Target, an RRM domain-containing protein from Laurasiatheria: RPPDLPLEKPVPDYLPNYILFLNNLPEETNKMMLSMLFNQFPGFKEVHLVPGRHDIAFVEFENDGQARAARDALQGFKITPSHAMKITYAKK

Starting binder, an 82-residue minibinder: GIPKELLDELRFLRRELLKSKDLDEFMKVVKRIRKVLRRIMKEAEKSGEKDIVEAVRERLKGMREARRVYRKLRRAAAAAAQ

Modelled complex:
Amino acid sequence: RPPDLPLEKPVPDYLPNYILFLNNLPEETNKMMLSMLFNQFPGFKEVHLVPGRHDIAFVEFENDGQARAARDALQGFKITPSHAMKITYAKK
Amino acid sequence: GIPKELLDELRFLRRELLKSKDLDEFMKVVKRIRKVLRRIMKEAEKSGEKDIVEAVRERLKGMREARRVYRKLRRAAAAAAQ
């Protein structure tokens, strides 16, 4: 008999992607600050803010390997003491 | 041309950015980078390298905006702690 699925919701099962999804951003975060953080990684292209949602953003890279490297390096980066950035792959 | 020492200092500071674990540490390094970039822009102006001057000017503009956001974040964090 197959095991039951976990009761907790898993992270969405998206394929590795050249676009990252940022979460848990403090209210005053802007595109230029995020761009400065991500521009230190090869292949960074652009930050995209979402109108009406200050807590999220998307970051585009040239390819998925470069995006993975940035995701791993900045995972949990503290923008403020109470806001550690959460990074996942975006839905294609 | 741009003195090698300035380019070496910029390279060192960019490596220091990669070591940062929070925005406070990151912005301390950014402050040092801004000083080096201003010196690079001055040298590029002396040598007539207009494309470098423009690229550096745009970089400094972005860093100034990021600093304003950082200050707002710090003020908001301080107010919430009271």
């Amino acid at each position: 008999r197959p095991p039951d699925l976990p009761l907790e919701k898993p992270v969405p099962d998206y394929l590795p992607n050249y676009i990252l999804f940022l979460n848990n951003l403090p209210e005053e975060t802007n595109k230029m600050m995020l761009s400065m953080l991500f521009n230190q990684f090869p292949g960074f292209k652009e930050v995209h803010l979402v109108p009406g949602r200050h807590d999220i953003a998307f970051v585009e890279f040239e390819n998925d390997g470069q995006a993975r490297a940035a995701r791993d390096a900045l995972q949990g980066f503290k923008i403020t003491p109470s806001h550690a950035m959460k990074i996942t792959y975006a839905k294609k | 041309g741009i003195p090698k020492e300035l380019l070496d200092e910029l390279r060192f500071l960019r490596r220091e950015l990669l070591k940062s674990k929070d925005l406070d540490e990151f912005m301390k390094v950014v402050k040092r980078i801004r000083k080096v970039l201003r010196r690079i822009m001055k040298e590029a102006e002396k040598s007539g390298e207009k494309d470098i001057v423009e690229a550096v000017r745009e970089r400094l503009k972005g860093m100034r905006e990021a600093r304003r956001v950082y200050r707002k974040l710090r003020r908001a964090a301080a107010a919430a702690a009271q």

The site combines a target helix carrying Met32, Met33, Met36, Leu37 and Gln40, a strand running through Phe77, Lys78 and Ile79, and loop residues including Glu28, Asn30 and Phe41. The binder's first helix meets Gln40, the following loop and second helix meet the strand and nearby hydrophobic residues, and the third helix crosses the methionines.

Every structure here, and every gain, loss or tie, is a computed estimate rather than a measurement. Each mutant is built from and compared with the reference, the best design so far.

## Mutant 1

Summary for F26I, G62L, A66F and V69K: a large predicted setback. In the reference, binder Phe26 on helix 2 rests against target Met36, Leu37 and Phe77, while the other three positions face the methionines from helix 3. The mutant has no reliable pose. Isoleucine may fill the ring's space poorly, but any of the replacements could contribute.

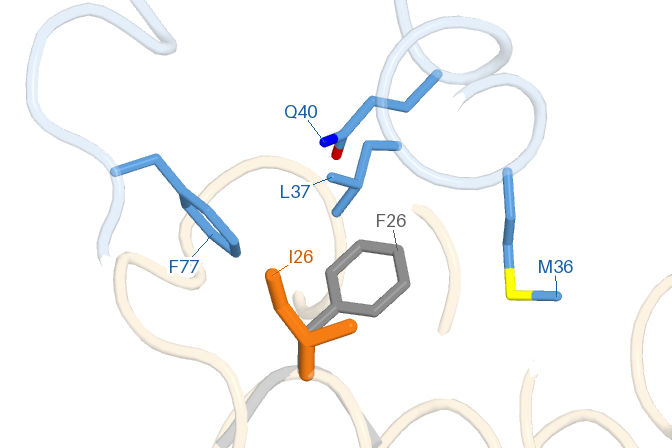
F26I overlaid on the reference pose near target Met36, Leu37 and Phe77, with the old side chain gray, the new one orange and target residues blue. Throughout, dashed lines are the polar contacts of just the one model drawn; a bond that most other predictions lack is treated as absent in the text.

## Mutant 2

Here's the takeaway for K21R, F26I and K72R: predicted binding deteriorates sharply. Binder Lys21 had bonded to target Lys78 through the backbone, and binder Lys72 had touched target Glu28. No convincing complex emerges. Since both arginines preserve charge, suspicion falls on the repeated F26I.

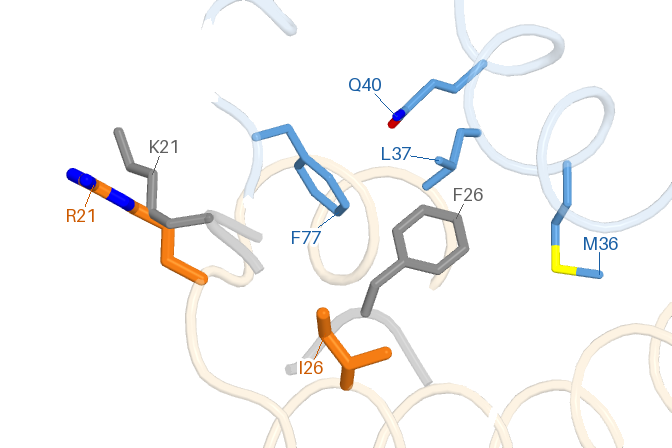
K21R and F26I overlaid on the reference pose, with target Met36, Leu37 and Phe77.

## Mutant 3

As a result of G62Q, M63W, E65Y and V69T, predicted affinity is essentially neither gained nor lost. Binder Trp63 and Tyr65 meet target Met36 and Met32, just as their predecessors did, and Gln62 only grazes target Asn39. Binder Thr69 keeps valine's contact with target Met33 and hydrogen-bonds to Asn30. Neither the bulk nor the new bond brings a net benefit, so the starting design remains the reference.

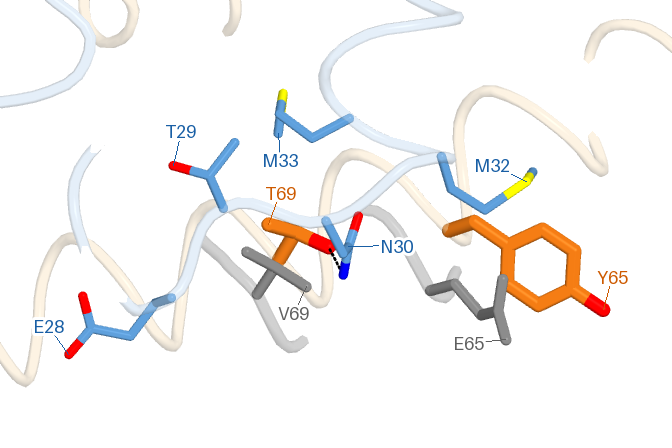
V69T and E65Y beside target Asn30, Met32 and Met33.

## Mutant 4

Summary for L18R, G62A, A66F and A77E: a predicted improvement. Binder Ala66 reached only target Met36, whereas Phe66 spans Met32, Met33 and Met36, whose flexible sulfur-containing side chains suit an aromatic ring. Binder Arg18 retains leucine's packing against target Gln40 and Phe41, and its side chain bonds to the Gln40 backbone. Binder Glu77 picks up target Pro81, while Ala62 stays marginal. The credit cannot be divided, and all four pass into the new reference.

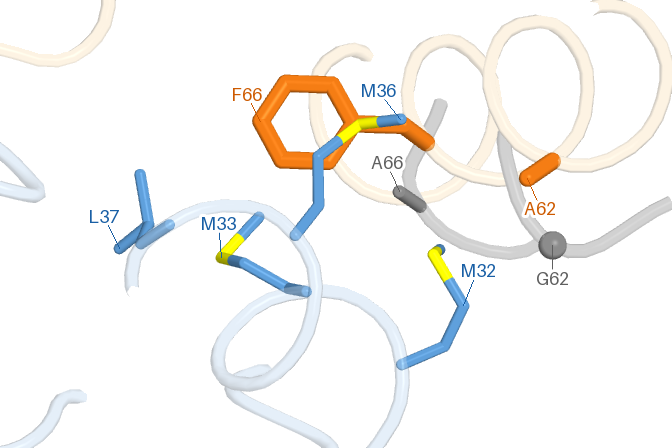
A66F and G62A beside target Met32, Met33 and Met36.

## Mutant 5

Here's the takeaway for D22N, E49S, F66A and V69I: predicted binding deteriorates. Binder Asn22 still touches target Lys78, Ser49 stays off the interface, and Ile69 lies against target Asn30 and Met33 where valine met Met32 and Met33. Binder Ala66 retreats to target Met36 alone. That lost coverage plausibly outweighs a new bond between binder Glu77 and target Ser82.

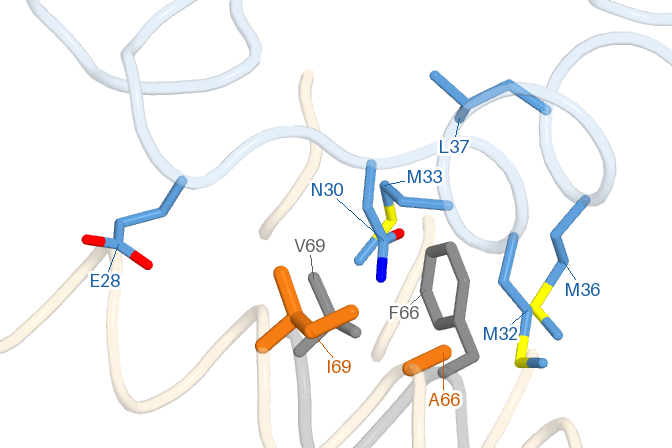
V69I and F66A near target Asn30, Met32, Met33 and Met36.

## Mutant 6

As a result of E54R, V69Q and L73I, considerable affinity is predicted to be gained. Binder Val69 offered only packing. Gln69 keeps the contact with target Met33, while its amide hydrogen-bonds to Asn30 and the Glu28 backbone. Glutamine is longer than the threonine tried earlier, which may let it satisfy more of this polar loop. Binder Ile73 keeps target Glu28 and Met33 but leaves Pro26, and Arg54 makes no steady contact. Gln69 is the likeliest contributor, and all three enter the reference.

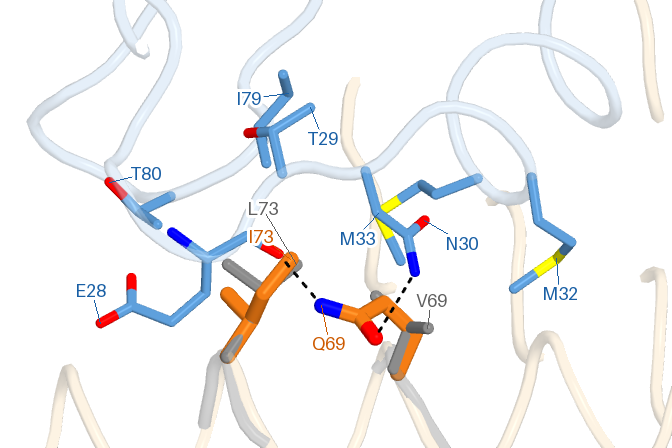
V69Q and L73I near target Glu28, Asn30 and Met33.

## Mutant 7

Summary for A62M, M63S, Q69F and E77R: a major predicted setback, with no dependable pose. Phenylalanine cannot reproduce the bonds from binder Gln69 to target Glu28 and Asn30, which is a plausible cause. However, the mutant also reverses the binder's charge beside target Pro81 and alters positions that skim Met36.

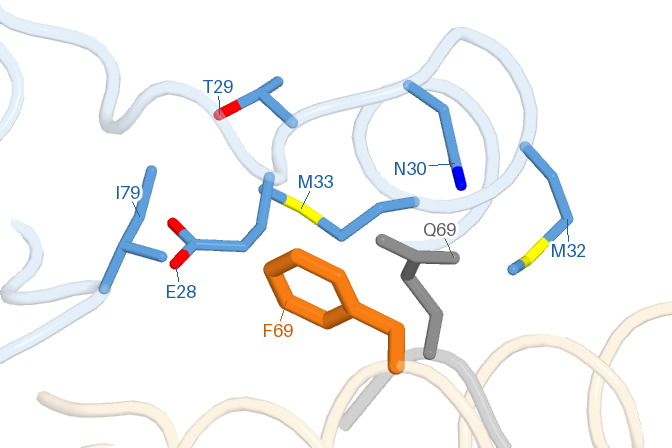
Q69F near target Glu28, Asn30 and Met33.

## Mutant 8

Here's the takeaway for R59Q, F66Y and E77R: predicted binding falls steeply, and the binder cannot be placed with confidence. Tyrosine adds a hydroxyl to the ring that covered target Met32, Met33 and Met36, where it may lack a polar partner. Binder Arg59 only brushed target Asn39, but the recurring E77R is another suspect.

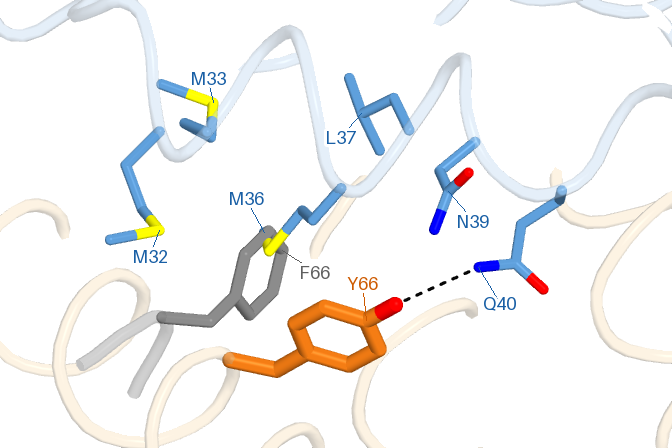
F66Y beside target Met32, Met33 and Met36.

## Mutant 9

As a result of R18T, K21W, D22Q and L23Y, much predicted affinity is lost, along with any trustworthy pose. In the reference, the backbones of binder Lys21 and Leu23 pair with target Lys78, binder Asp22 touches that lysine, and Leu23 nestles among target Met33, Phe77 and Ile79. Larger side chains could displace this segment and break its backbone bonds. Threonine is also probably too short to copy the binder arginine's reach to target Gln40 and Phe41.

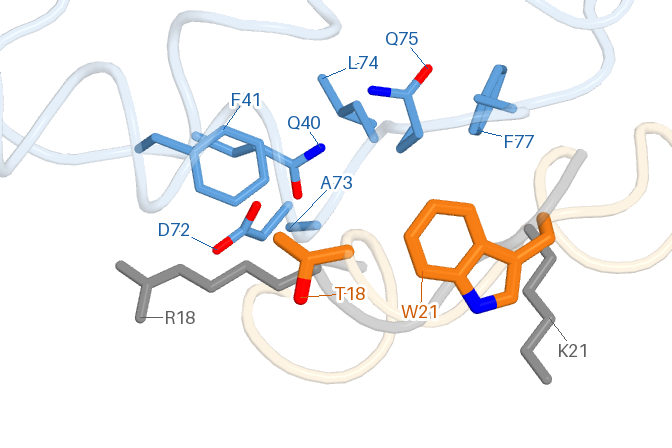
R18T and K21W overlaid on the reference pose near target Gln40, Phe41 and Phe77.

## Mutant 10

Summary for R18L, M63L and Q69V: a large setback in the prediction. Binder Leu18 still lies against target Gln40 and Phe41, and Val69 against Asn30 and Met33, while binder Leu63 makes firmer contact with target Met36. What disappears is the side-chain hydrogen bonding from binder positions 18 and 69. Packing alone appears insufficient at these polar edges, although the two losses cannot be separated.

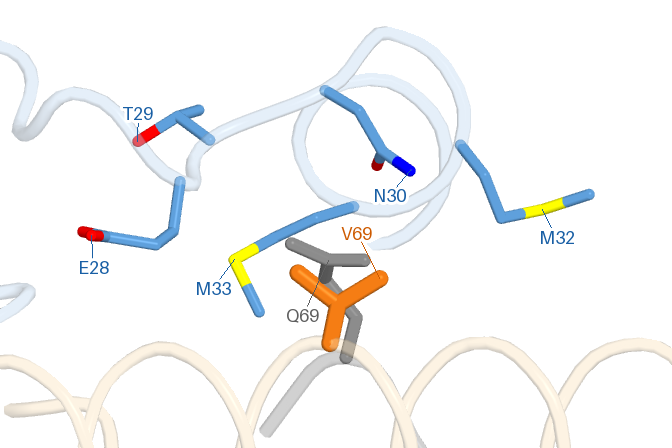
Q69V beside target Glu28, Asn30 and Met33.

## Mutant 11

Here's the takeaway for L23A, R59K, E65I and F66R: modelled binding deteriorates badly, leaving no credible pose. Alanine removes most of the binder leucine that met target Met33, Phe77 and Ile79, while arginine puts a charge on the methionine patch. Either could undermine the hydrophobic center, obscuring the effects of the replacements beside target Asn39 and Met32.

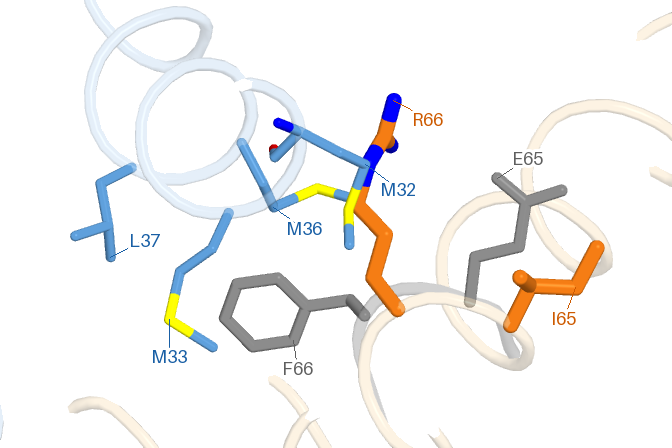
F66R and E65I overlaid on the reference pose near target Met32, Met33 and Met36.

## Mutant 12

As a result of R18K, F66A and I73L, predicted affinity drops greatly. Binder Lys18 keeps a main-chain bond to target Gln40 but loses arginine's side-chain bond and its contact with Phe41. Binder Ala66 again reaches only target Met36, and Leu73 trades target Met33 for Thr80. The unchanged binder Gln69 also lets go of target Met33 and the Glu28 backbone, suggesting that it depends on its neighbors for positioning.

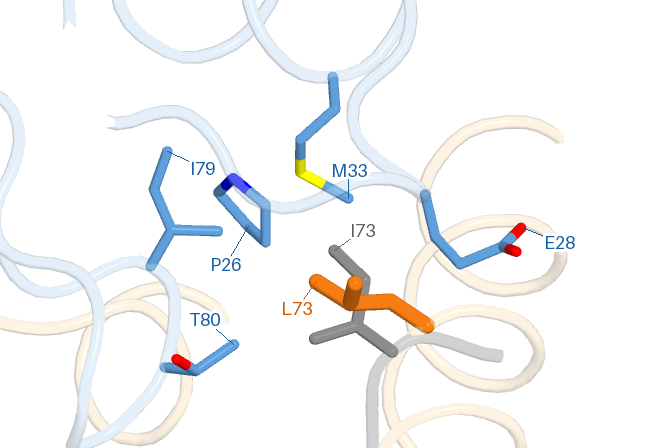
I73L near target Glu28, Met33 and Thr80.

## Mutant 13

Summary for R18K, E49S, K72R and E77A: a severe predicted setback, without a reliable pose. Lysine lacks the broad guanidinium group that binder Arg18 brings to target Gln40 and Phe41, and alanine shortens the side chain touching target Pro81. Binder positions 49 and 72 had little or no contact. These modest changes do not fully explain so large a loss.

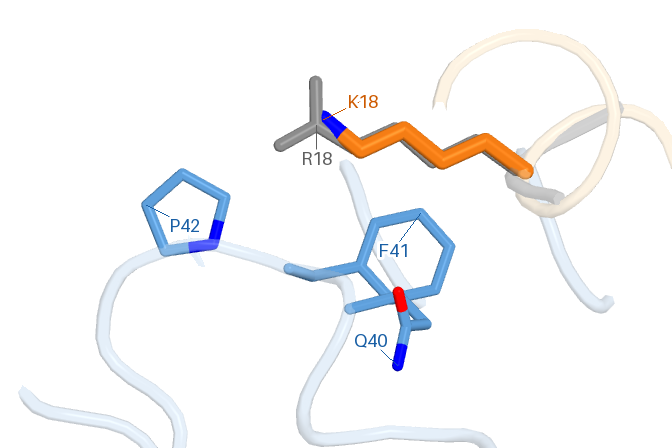
R18K near target Gln40, Phe41 and Pro42.

## Mutant 14

Here's the takeaway for L17Y, K21E, E65L and E77K: binding is expected to weaken greatly, and the pose is uncertain. Tyrosine adds bulk where binder Leu17 grazed target Gln40, and leucine removes a charge beside Met32. The other replacements reverse charges next to target Lys78 and Pro81. The old contacts single out no cause.

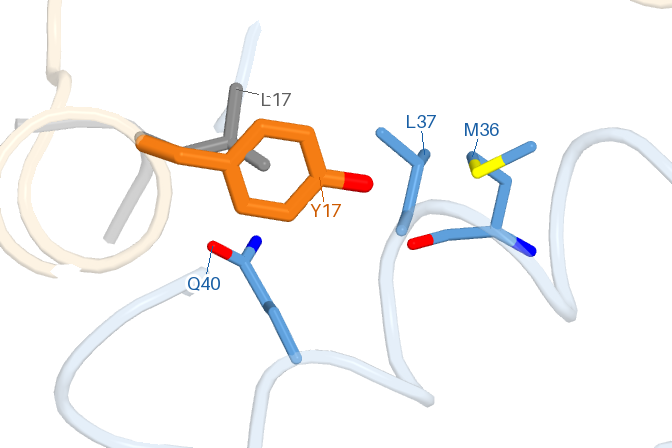
L17Y overlaid on the reference pose near target Met36, Leu37 and Gln40.

## Mutant 15

As a result of S20R, F66R, I73A and E77D, a great deal of predicted affinity is lost, and no pose is convincing. Binder Arg66 again replaces the ring over the target methionines, while Ala73 shrinks another partner of Met33. Together they may strip too much hydrophobic cover, though the longer side chain near target Phe77 and the shorter one near Pro81 could also matter.

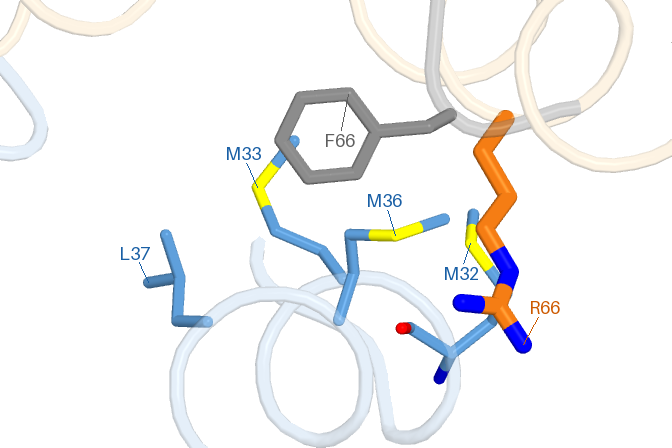
F66R overlaid on the reference pose beside target Met32, Met33 and Met36.

## Mutant 16

Summary for L17D, K21E, F26L and A76G: a large computed setback, with no secure placement. Leucine, like isoleucine, may not match the flat ring of binder Phe26 against target Met36, Leu37 and Phe77. The mutant also adds acids near target Gln40 and Lys78, and glycine may loosen the binder helix beside target Glu28.

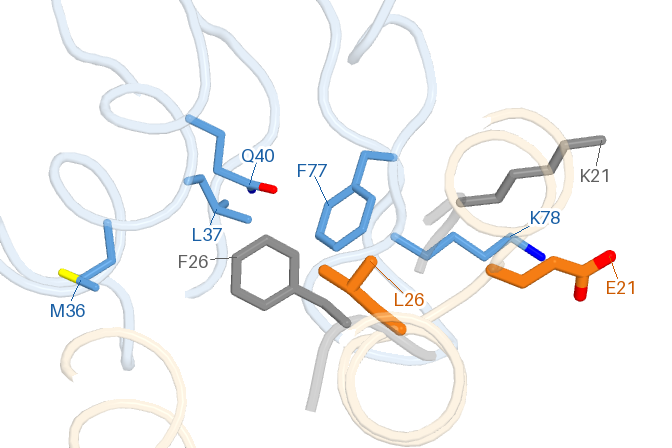
F26L and K21E near target Met36, Leu37, Phe77 and Lys78.

## Mutant 17

Here's the takeaway for L17A, M41L, V56A and M63I: predicted binding improves. Binder Ala17 sits against target Gln40, which leucine only grazed. Binder Phe26 now reaches Gln40 too, and binder Arg14 bonds to the target Asn39 backbone. Binder Arg18 loses its main-chain bond but keeps its side-chain bond. The smaller alanine may let helix 1 settle closer, although indirect effects are possible: binder Leu41 and Ala56 have no steady target contact, and Ile63 still skims target Met36. All four join the reference.

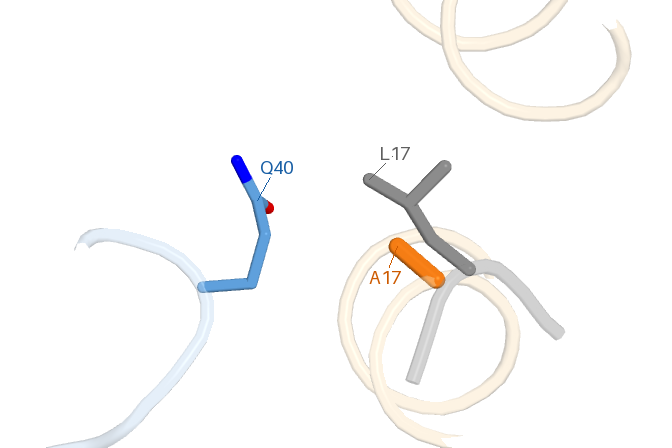
L17A beside target Gln40.

## Mutant 18

As a result of R18K, I63F, F66A and I73L, predicted affinity falls markedly. Binder Lys18 bonds to target Gln40 but misses Phe41 and Pro42, which arginine now covers. Binder Ala66 gives up target Met32 and Met33, and Leu73 also leaves Met33. The binder's Arg14 bond and Ala17 contact vanish as well. Binder Phe63 packs against target Met36, but that evidently does not compensate.

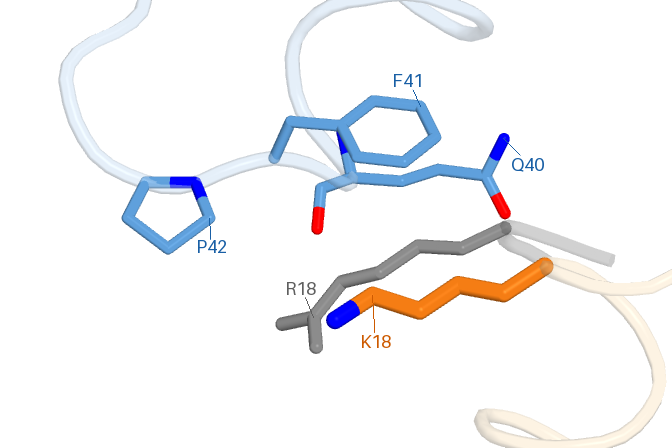
R18K beside target Gln40, Phe41 and Pro42.

## What the predictions favor

The best design is mutant 17, with a confidently modelled interface and predicted binding far better than the start: GIPKELLDELRFLRREARKSKDLDEFMKVVKRIRKVLRRILKEAEKSGEKDIVRAARERLKAIREFRRQYRKIRRAEAAAAQ

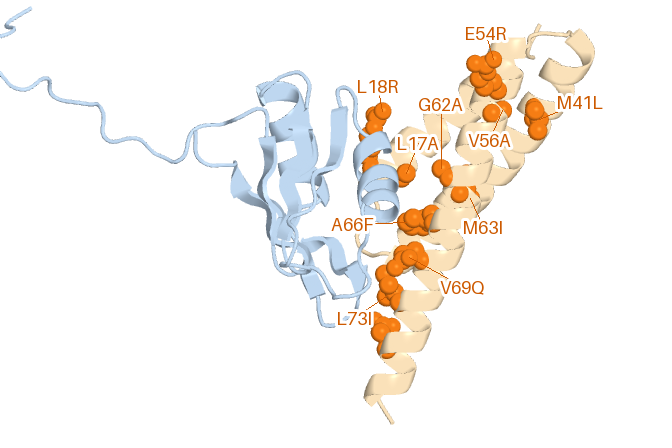
The final complex, with the target pale blue, the binder pale orange and side chains that differ from the start as orange spheres.

The predictions favor a hydrophobic center on the binder: Leu23 against target Met33, Phe77 and Ile79, Phe26 against Met36, Leu37 and Phe77, and Phe66 across the methionines. Binder Ile73 adds cover on target Met33, and the backbones of binder residues 21 and 23 pair with target Lys78.

At the edges, they favor long side chains that both pack and hydrogen-bond: binder Gln69 at target Glu28 and Asn30, and binder Arg18 at target Gln40 and Phe41. A small binder residue at 17 appears to help Arg14 reach target Asn39, and binder Glu77 is worth retaining beside target Pro81.

They discourage shrinking binder positions 23, 26 or 66, putting a charge or hydroxyl at 66, placing a purely hydrophobic residue at 69, and treating lysine as equivalent to Arg18. Because every mutant combines several replacements, these preferences remain inferences about individual positions.